# Recognizing a DUF2007 protein with a nanobody

The target, a bacterial DUF2007 domain-containing protein, presents a chemically mixed site. Strands offer backbone groups and aliphatic side chains, helices carry charges, and loops expose aromatic rings and prolines. A binder must cover the nonpolar patches while providing partners for the polar groups it buries.

Target sequence: MVLNMKSITLNIQPTVEAIRDQSILEKNGIRAVVIPHYKAPSFYVGDNQISELLVMDHQEQEAREILGLPDEPPEFTG

Starting nanobody: QVQLVESGGGLVQAGGSLRLSCAASGFTRRVLLMYWYRQAPGKEREWVAAIWSARGRTEYADSVKGRFTISRDNAKNTVYLQMNSLKPEDTAVYYCYVKQGGEYWGQGTQVTVSA

Computed backbone of the complex, before any changes:
């Protein structure tokens, strides 16, 4: 890939769900990456197995359609 | 510019209730996960609750489970923390926090619970 290599976060969710969604995307020809969603080290949480699911920005819309995720509504963009 | 603004803190008697608000603005994408943290004097900042934008999923620290409820109002770009059955040990500065495109903290709002 010699183009602009921007990725975006599709979702932040429990790691098991992120891995499942990654597998679905890859079966449909979309490379997806699961990375841990770290909280600041000075804070302690009971459940910290949360991950981010990332795709390339040019595949975002196709990935959302495959996973049944909603489009980006303007409520939180300002 | 990204901004998180807390409000709703104050002084309340034990057993009372308060509702905190966190207004989020300036994000270029939907805020996917928002946290409340708190910090009591002389203690480290601790996690209180979290809310996801999808599926209505919430999580709570054991110390507040059953007493606090986190919710969101998409129309107002605001997340709330309803605090019921307050105890003196809930006294702290409460912060909202987002890690998305950077790490962002609000200024904090003081909650003081008197015996």
């Amino acid at each position: 890939m010699v183009l602009n290599m921007k990725s975006i976060t599709l979702n932040i969710q429990p790691t098991v769900e992120a891995i499942r969604d990654q597998s679905i995307l890859e079966k449909n020809g979309i490379r997806a990456v699961v990375i841990p969603h770290y909280k600041a080290p000075s804070f302690y949480v009971g459940d910290n197995q949360i991950s981010e699911l990332l795709v390339m920005d040019h595949q975002e819309q196709e990935a959302r359609e495959i996973l049944g995720l909603p489009d980006e509504p303007p409520e939180f963009t300002g | 510019q990204v901004q998180l603004v807390e409000s709703g803190g104050g002084l309340v008697q034990a057993g009372g209730s308060l509702r905190l608000s966190c207004a989020a603005s300036g994000f270029t994408r939907r805020v996917l996960l928002m946290y409340w943290y708190r910090q009591a004097p002389g203690k480290e900042r601790e996690w209180v609750a979290a809310i996801w934008s999808a599926r209505g999923r919430t999580e709570y620290a054991d110390s507040v489970k059953g007493r606090f409820t986190i919710s969101r109002d998409n129309a107002k770009n605001t997340v709330y923390l309803q605090m019921n059955s307050l105890k003196p040990e809930d006294t702290a500065v409460y912060y909202c926090y987002v890690k998305q495109g950077g790490e962002y903290w609000g200024q904090g709002t003081q909650v003081t619970v008197s015996a």

Both chains are numbered sequentially, without an antibody numbering scheme. All structures and binding changes here are computed by a prediction model, and none is measured in the laboratory. Each step changes nanobody residues in the best design so far and is compared with that design.

## Step 1: W52->H and A54->Y

In CDR2, W52 hydrogen-bonds to the backbone of target I12 and rests on target I50, while A54 has no steady partner. With both replaced, predicted binding is stronger, and the pair is kept.

H52 preserves the hydrogen bond but leaves I50. Y54 lies against target N11, L69 and P70 and hydrogen-bonds to target R64. A ring with a polar tip plausibly suits this mixed patch, though the two changes are not separated.

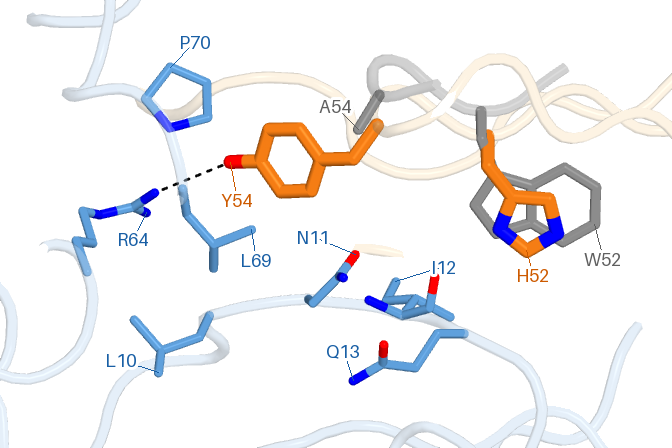
W52->H and A54->Y near target I12, R64 and P70, with old side chains gray, new ones orange and target residues blue. Dashes in these pictures mark polar contacts in a single prediction; a bond that most other predictions lack is treated as absent in the text.

## Step 2: F27->M, L32->Q and L33->R

All three lie in CDR1. F27 grazes target E75 and F76, L32 covers target N11 and I12, and L33 also meets I12. The modelled interaction becomes much weaker, and the changes are dropped.

No reliable pose emerges. Polar and charged groups are probably poor replacements for leucines around a nonpolar isoleucine.

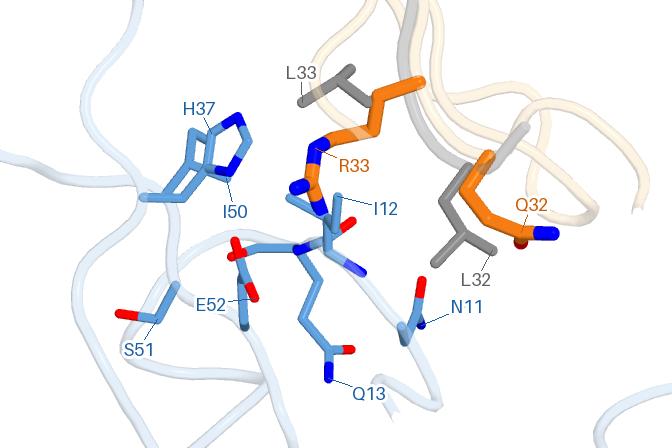
L32->Q and L33->R overlaid on the earlier pose, near target N11, I12 and I50.

## Step 3: F27->W and Y35->D

F27 only brushes the target's tail, whereas Y35 hydrogen-bonds to target H37 and leans on target K39. The variant is superior by the score and becomes the best design so far.

W27 touches just as lightly, and D35 has no steady partner, so the contacts do not explain the gain.

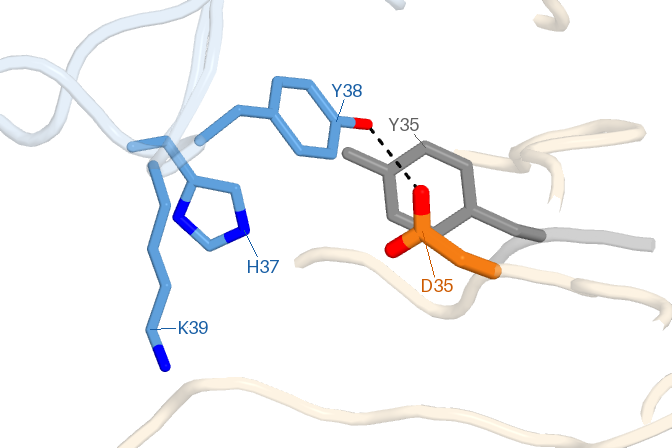
Y35->D beside target H37, Y38 and K39.

## Step 4: T28->K and L33->S

T28 skims target P73, P74 and F76, and L33 sits on target I12. Predicted binding weakens, so neither change stays.

K28 reaches target E75 and S33 still meets I12, but the pose shifts. Binder H52 loses its hydrogen bond to the I12 backbone, while binder S53 gains one and binder E59 bonds to target N48. These new bonds apparently fail to compensate.

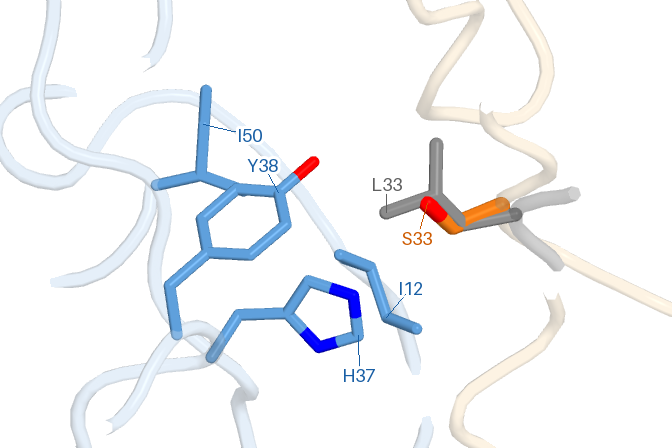
L33->S among target I12, H37, Y38 and I50.

## Step 5: V31->I and K99->V

V31 lightly touches target F76, and K99 in CDR3 lies against target H37. The modelled interaction is about the same, and the best design so far stands.

I31 has no steady contact, V99 still meets H37, and binder L32 gains target L10. The contact with H37 seems not to need a positive charge.

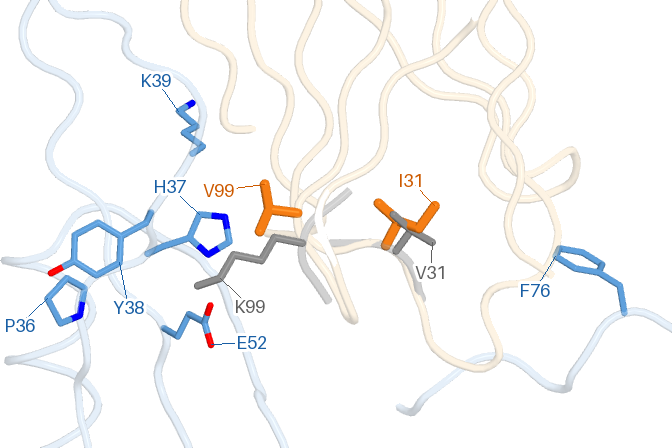
K99->V and V31->I, with target H37, Y38 and F76.

## Step 6: R30->E and L32->S

R30 hydrogen-bonds to the backbone of target D71, bonds through its own backbone to target E72, and rests on target P73. L32 covers target T9, N11 and I12. The result is far inferior by the score and is discarded.

The model finds no dependable pose. Glutamate may be repelled by the acidic loop, and serine offers little surface to the strand.

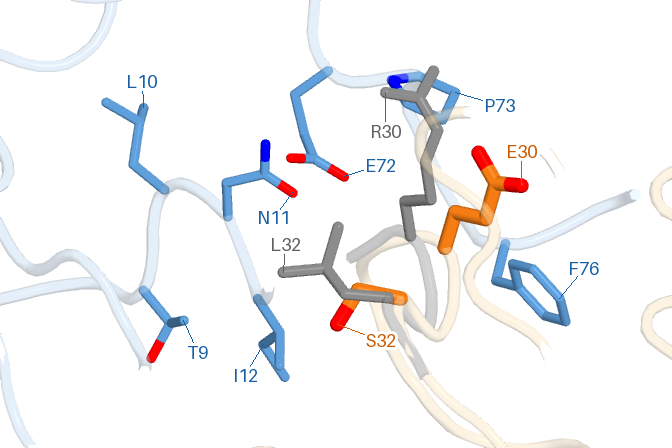
R30->E and L32->S overlaid on the earlier pose, near target N11, I12, E72 and P73.

## Step 7: D35->Y, R55->G and K99->V

Neither D35 nor R55 in CDR2 has a steady partner, and K99 touches target H37. Predicted binding is stronger, and all three changes carry forward.

The pose shifts, placing the restored Y35 on target P41 and Y44 and V99 on target H37 and Y38. G55 makes no steady contact. Binder L32, W47 and E59 gain target L10, P41 and F43, respectively. Broader nonpolar packing is a likely reason, but no single change can claim the credit.

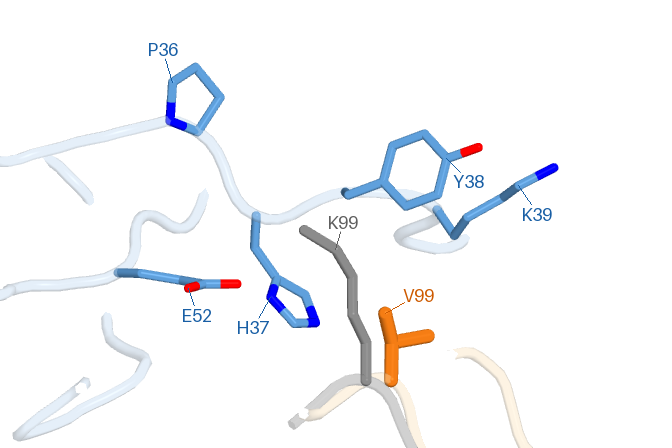
K99->V beside target H37, Y38 and K39.

## Step 8: L32->I and A50->K

L32 now spans target T9 through I12, while A50 in CDR2 just reaches target Y44. The modelled interaction weakens sharply, and the pair is rejected.

No pose is predicted with confidence. Isoleucine branches closer to the backbone and may fit the strand poorly, or lysine may crowd the aromatic loop.

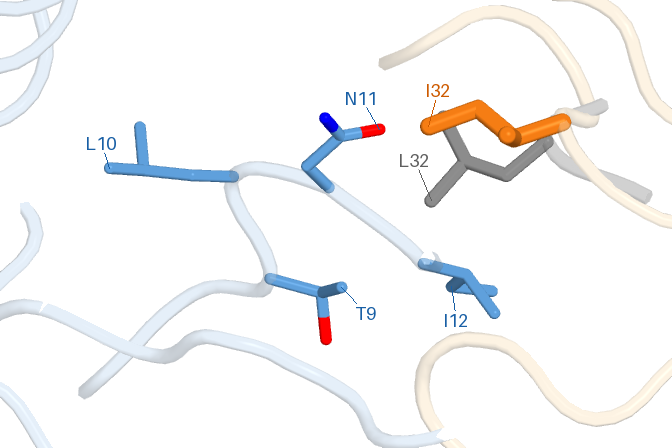
L32->I along target T9, L10, N11 and I12.

## Step 9: W27->I, R30->V and Y54->F

W27 now shares a backbone hydrogen bond with target G78. R30 holds target D71 through P73, and Y54 bonds to target R64. Much weaker predicted binding rules out this set.

The pose is uncertain. Valine and phenylalanine lack the polar groups of the residues they replace, so lost hydrogen bonds may contribute.

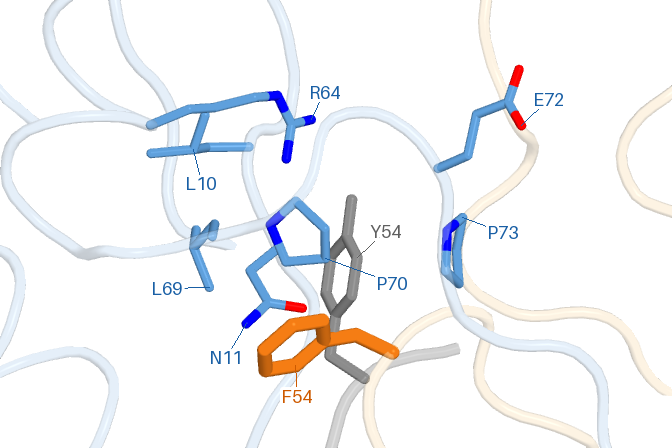
Y54->F near target N11, R64, L69 and P70.

## Step 10: L32->N and V99->L

L32 lines the target strand from T9 to I12, and V99 meets target H37 and Y38. By the score the variant is greatly inferior, and it is set aside.

There is no trustworthy pose. Asparagine is near leucine in size but polar, which probably suits the strand badly, though L99 may share the blame.

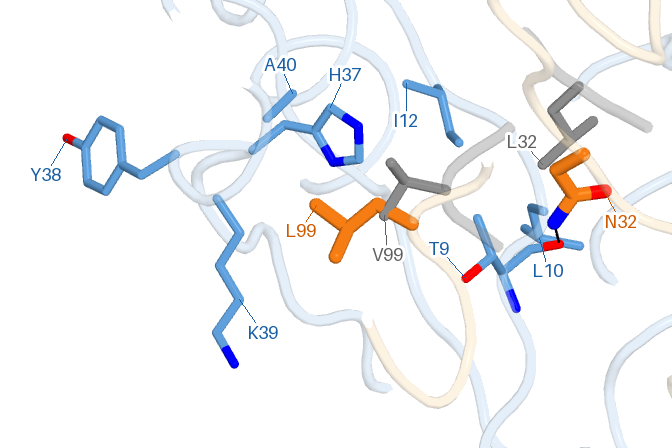
L32->N and V99->L, with target L10, I12, H37 and Y38.

## Step 11: W27->F, R29->S and H52->F

W27 bonds to target G78 and H52 to the backbone of target I12. R29 in CDR1 touches target I8 and forms salt bridges with target E60 and E72, despite the nearby positive R64. Predicted binding falls steeply, and nothing is kept.

In a shifted pose, F27 and S29 have no steady partners, and binder Y35 leaves target P41 and Y44. F52 contacts target I12, Q13, P14 and I50, but this packing apparently cannot replace the lost polar interactions.

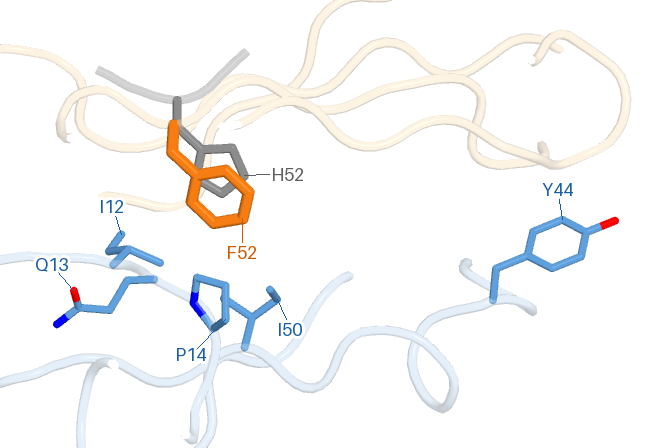
H52->F among target I12, Q13, P14 and I50.

## Step 12: T28->R and R29->S

T28 grazes target F76 and T77, while R29 bridges target E60 and E72. The modelled interaction is far weaker, so both changes are abandoned.

No convincing pose forms. Moving the arginine by one position probably puts its charge out of reach of the two glutamates.

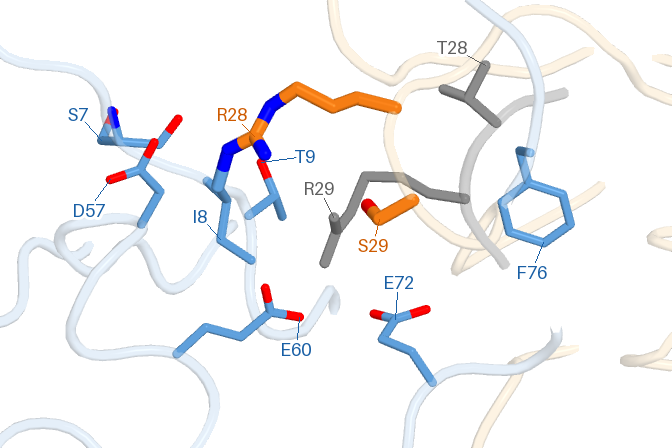
T28->R and R29->S overlaid near target I8, E60, E72 and F76.

## Step 13: W27->T and R30->N

W27 holds target G78, and R30 lies along target D71 through P73. This variant is inferior by the score and is not retained.

T27 has no steady contact, N30 scarcely reaches target E72, and binder N77 loses target F76. Shorter side chains seem to loosen the hold on the target's tail.

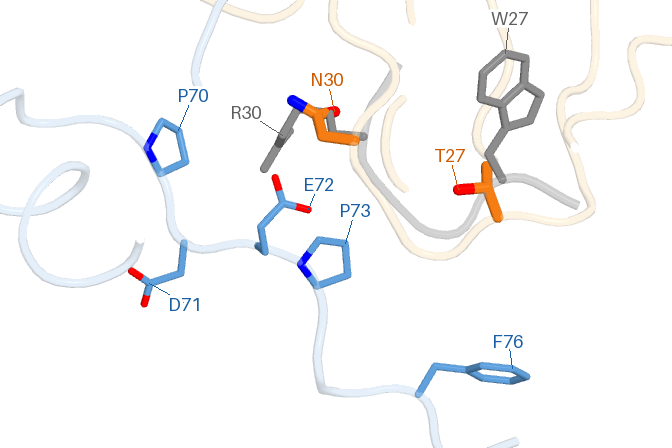
W27->T and R30->N, with target D71, E72, P73 and F76.

## Step 14: Y35->I and Y54->L

Y35 rests on target P41 and Y44. Y54 covers target N11, L69 and P70 and bonds to target R64. Predicted binding is much weaker, and both tyrosines stay.

L54 keeps the packing without the hydrogen bond. I35 has no steady partner, and binder Y37 loses target P41. Binder R30 gains a salt bridge to target E72 but approaches the like-charged R64. Either lost ring could matter, although step 3 tolerated removing Y35 in an earlier pose.

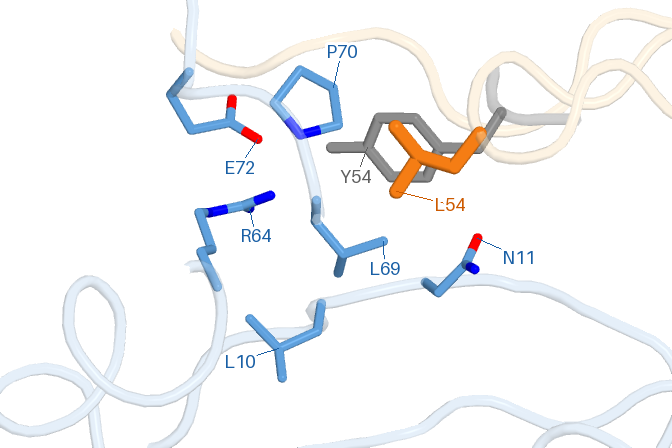
Y54->L near target N11, R64, L69 and P70.

## Step 15: L32->F and Y97->V

L32 covers target T9 through I12, and Y97 in CDR3 brushes target K39. The modelled interaction gets much weaker, and the pair is dropped.

The pose moves, leaving F32 at the edge of I12, V97 without a steady partner and binder V99 off target Y38. Phenylalanine may be too bulky for leucine's place.

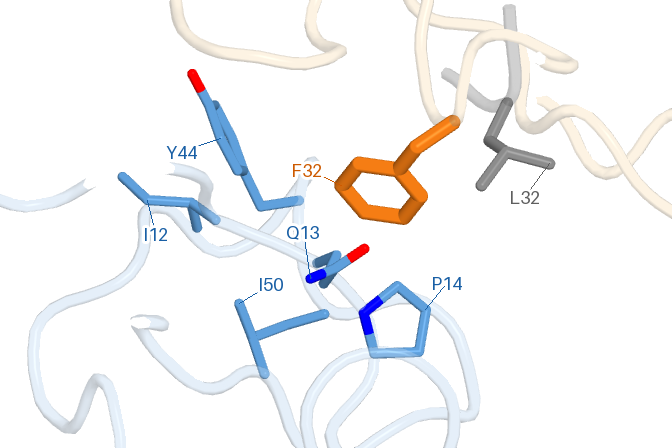
L32->F, with the old binder overlaid on the new pose, near target I12, P14 and I50.

## Step 16: R29->K, R30->E and E59->D

R29 and R30 engage the acidic patch around target E72. E59 in CDR2 lies on target F43 and Y44 and hydrogen-bonds to the latter. The design proves far inferior by the score and is discarded.

Its pose is unresolved. Charge reversal at position 30 is a suspect, as in step 6, but lysine's smaller charged group and aspartate's shorter reach may also count.

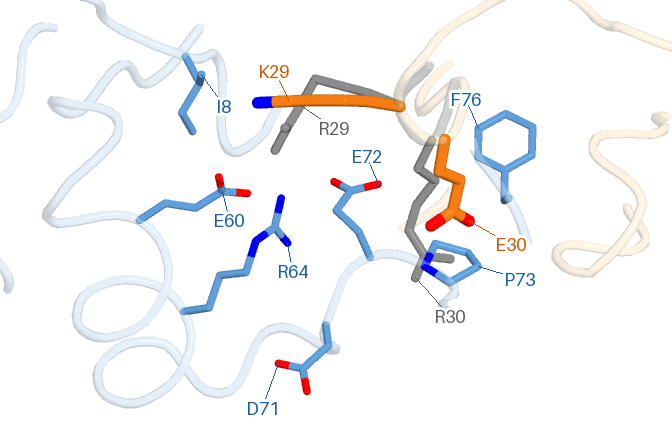
R29->K and R30->E overlaid on the earlier pose, near target E60, D71 and E72.

## Step 17: W27->F and R57->L

W27 bonds to target G78, while R57 in CDR2 rests on target P14 and forms a salt bridge with target E17. Predicted binding drops greatly, and neither change survives.

L57 keeps P14 but cannot pair with E17. F27 only skims target T77, and binder E59 loses its bond to target Y44. These polar losses probably add up.

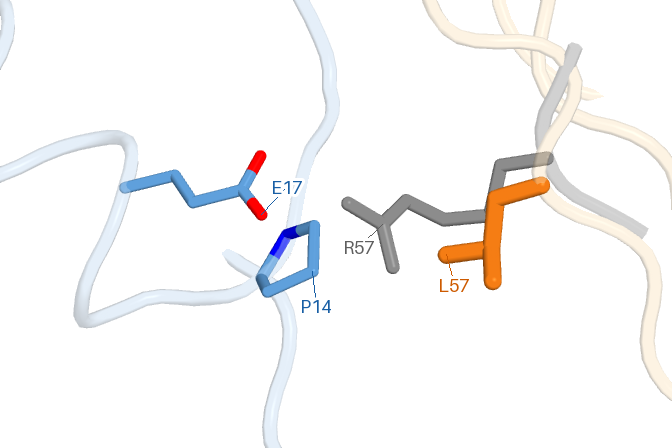
R57->L beside target P14 and E17.

## Step 18: T28->V, E59->G and Y97->L

T28 and Y97 touch the target only lightly, whereas E59 engages target F43 and Y44. A much weaker modelled interaction leaves the best design so far in place.

None of the new residues makes steady contact. Binder Y35 trades target P41 and Y44 for a hydrogen bond to target H37, and binder L32 loses target L10. Removing E59 plausibly loosens the aromatic loop.

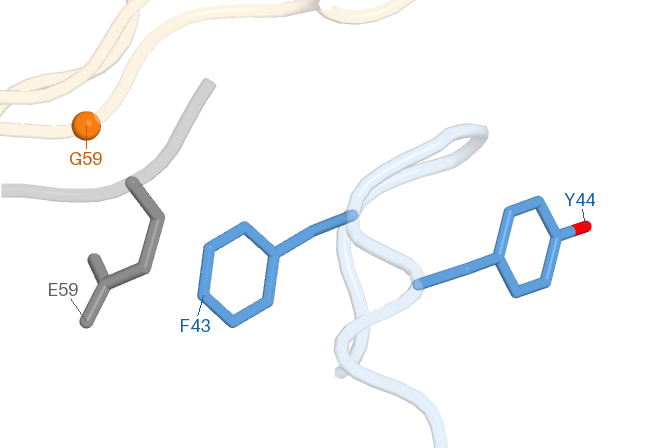
E59->G beside target F43 and Y44.

## Step 19: W27->F, Y54->S and V99->K

W27 bonds to target G78, Y54 fills the patch beside target R64, and V99 meets target H37 and Y38. Predicted binding is far weaker, and the changes are rejected.

The pose shifts. K99 retains both neighbors, but S54 has no steady partner, F27 only brushes the tail, and binder Y35 again leaves target P41 and Y44. The losses at positions 27 and 54 seem the likelier causes.

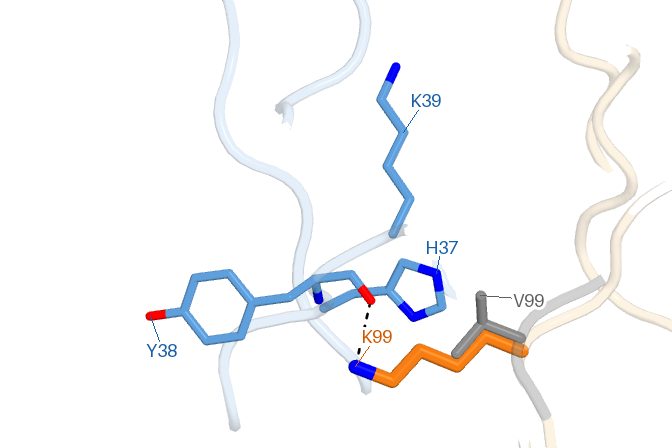
V99->K beside target H37, Y38 and K39.

## What this target wants from a binder

The best design overall comes from step 7. It carries F27->W, W52->H, A54->Y, R55->G and K99->V, has a confidently modelled interface, and is far superior to the start by the score.

Final nanobody: QVQLVESGGGLVQAGGSLRLSCAASGWTRRVLLMYWYRQAPGKEREWVAAIHSYGGRTEYADSVKGRFTISRDNAKNTVYLQMNSLKPEDTAVYYCYVVQGGEYWGQGTQVTVSA

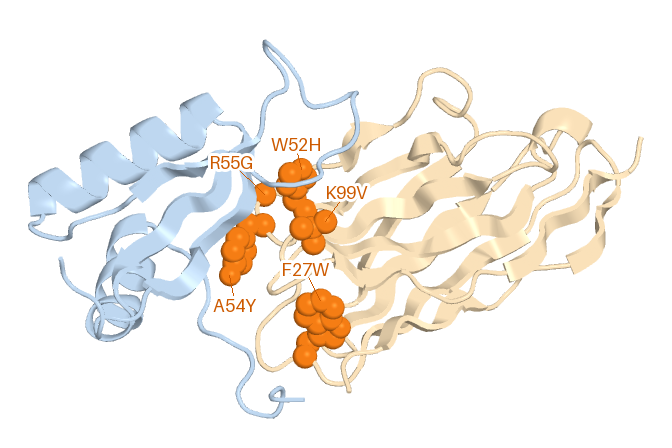
The final complex, with the target pale blue, the binder pale orange and side chains that differ from the start as orange spheres.

Because the changes come in groups, each preference is an inference. Along the target strand from T9 to I12, the predictions favor leucines at binder positions 32 and 33 and a backbone hydrogen bond from H52. They favor arginines at 29, 30 and 57, facing the target's acidic groups, and tyrosine at 54, which both packs and bonds to target R64.

The target loop from H37 to Y44 is best served in the models by binder Y35, Y37, W47 and E59, with valine sufficient at 99. Tryptophan is favored at 27 beside the target's tail, although its bond there uses only backbone atoms.

The predictions argue against polar, bulkier or differently branched residues at 32, negative charge at 30, and trading the interface's hydrogen bonds and salt bridges for nonpolar contact alone.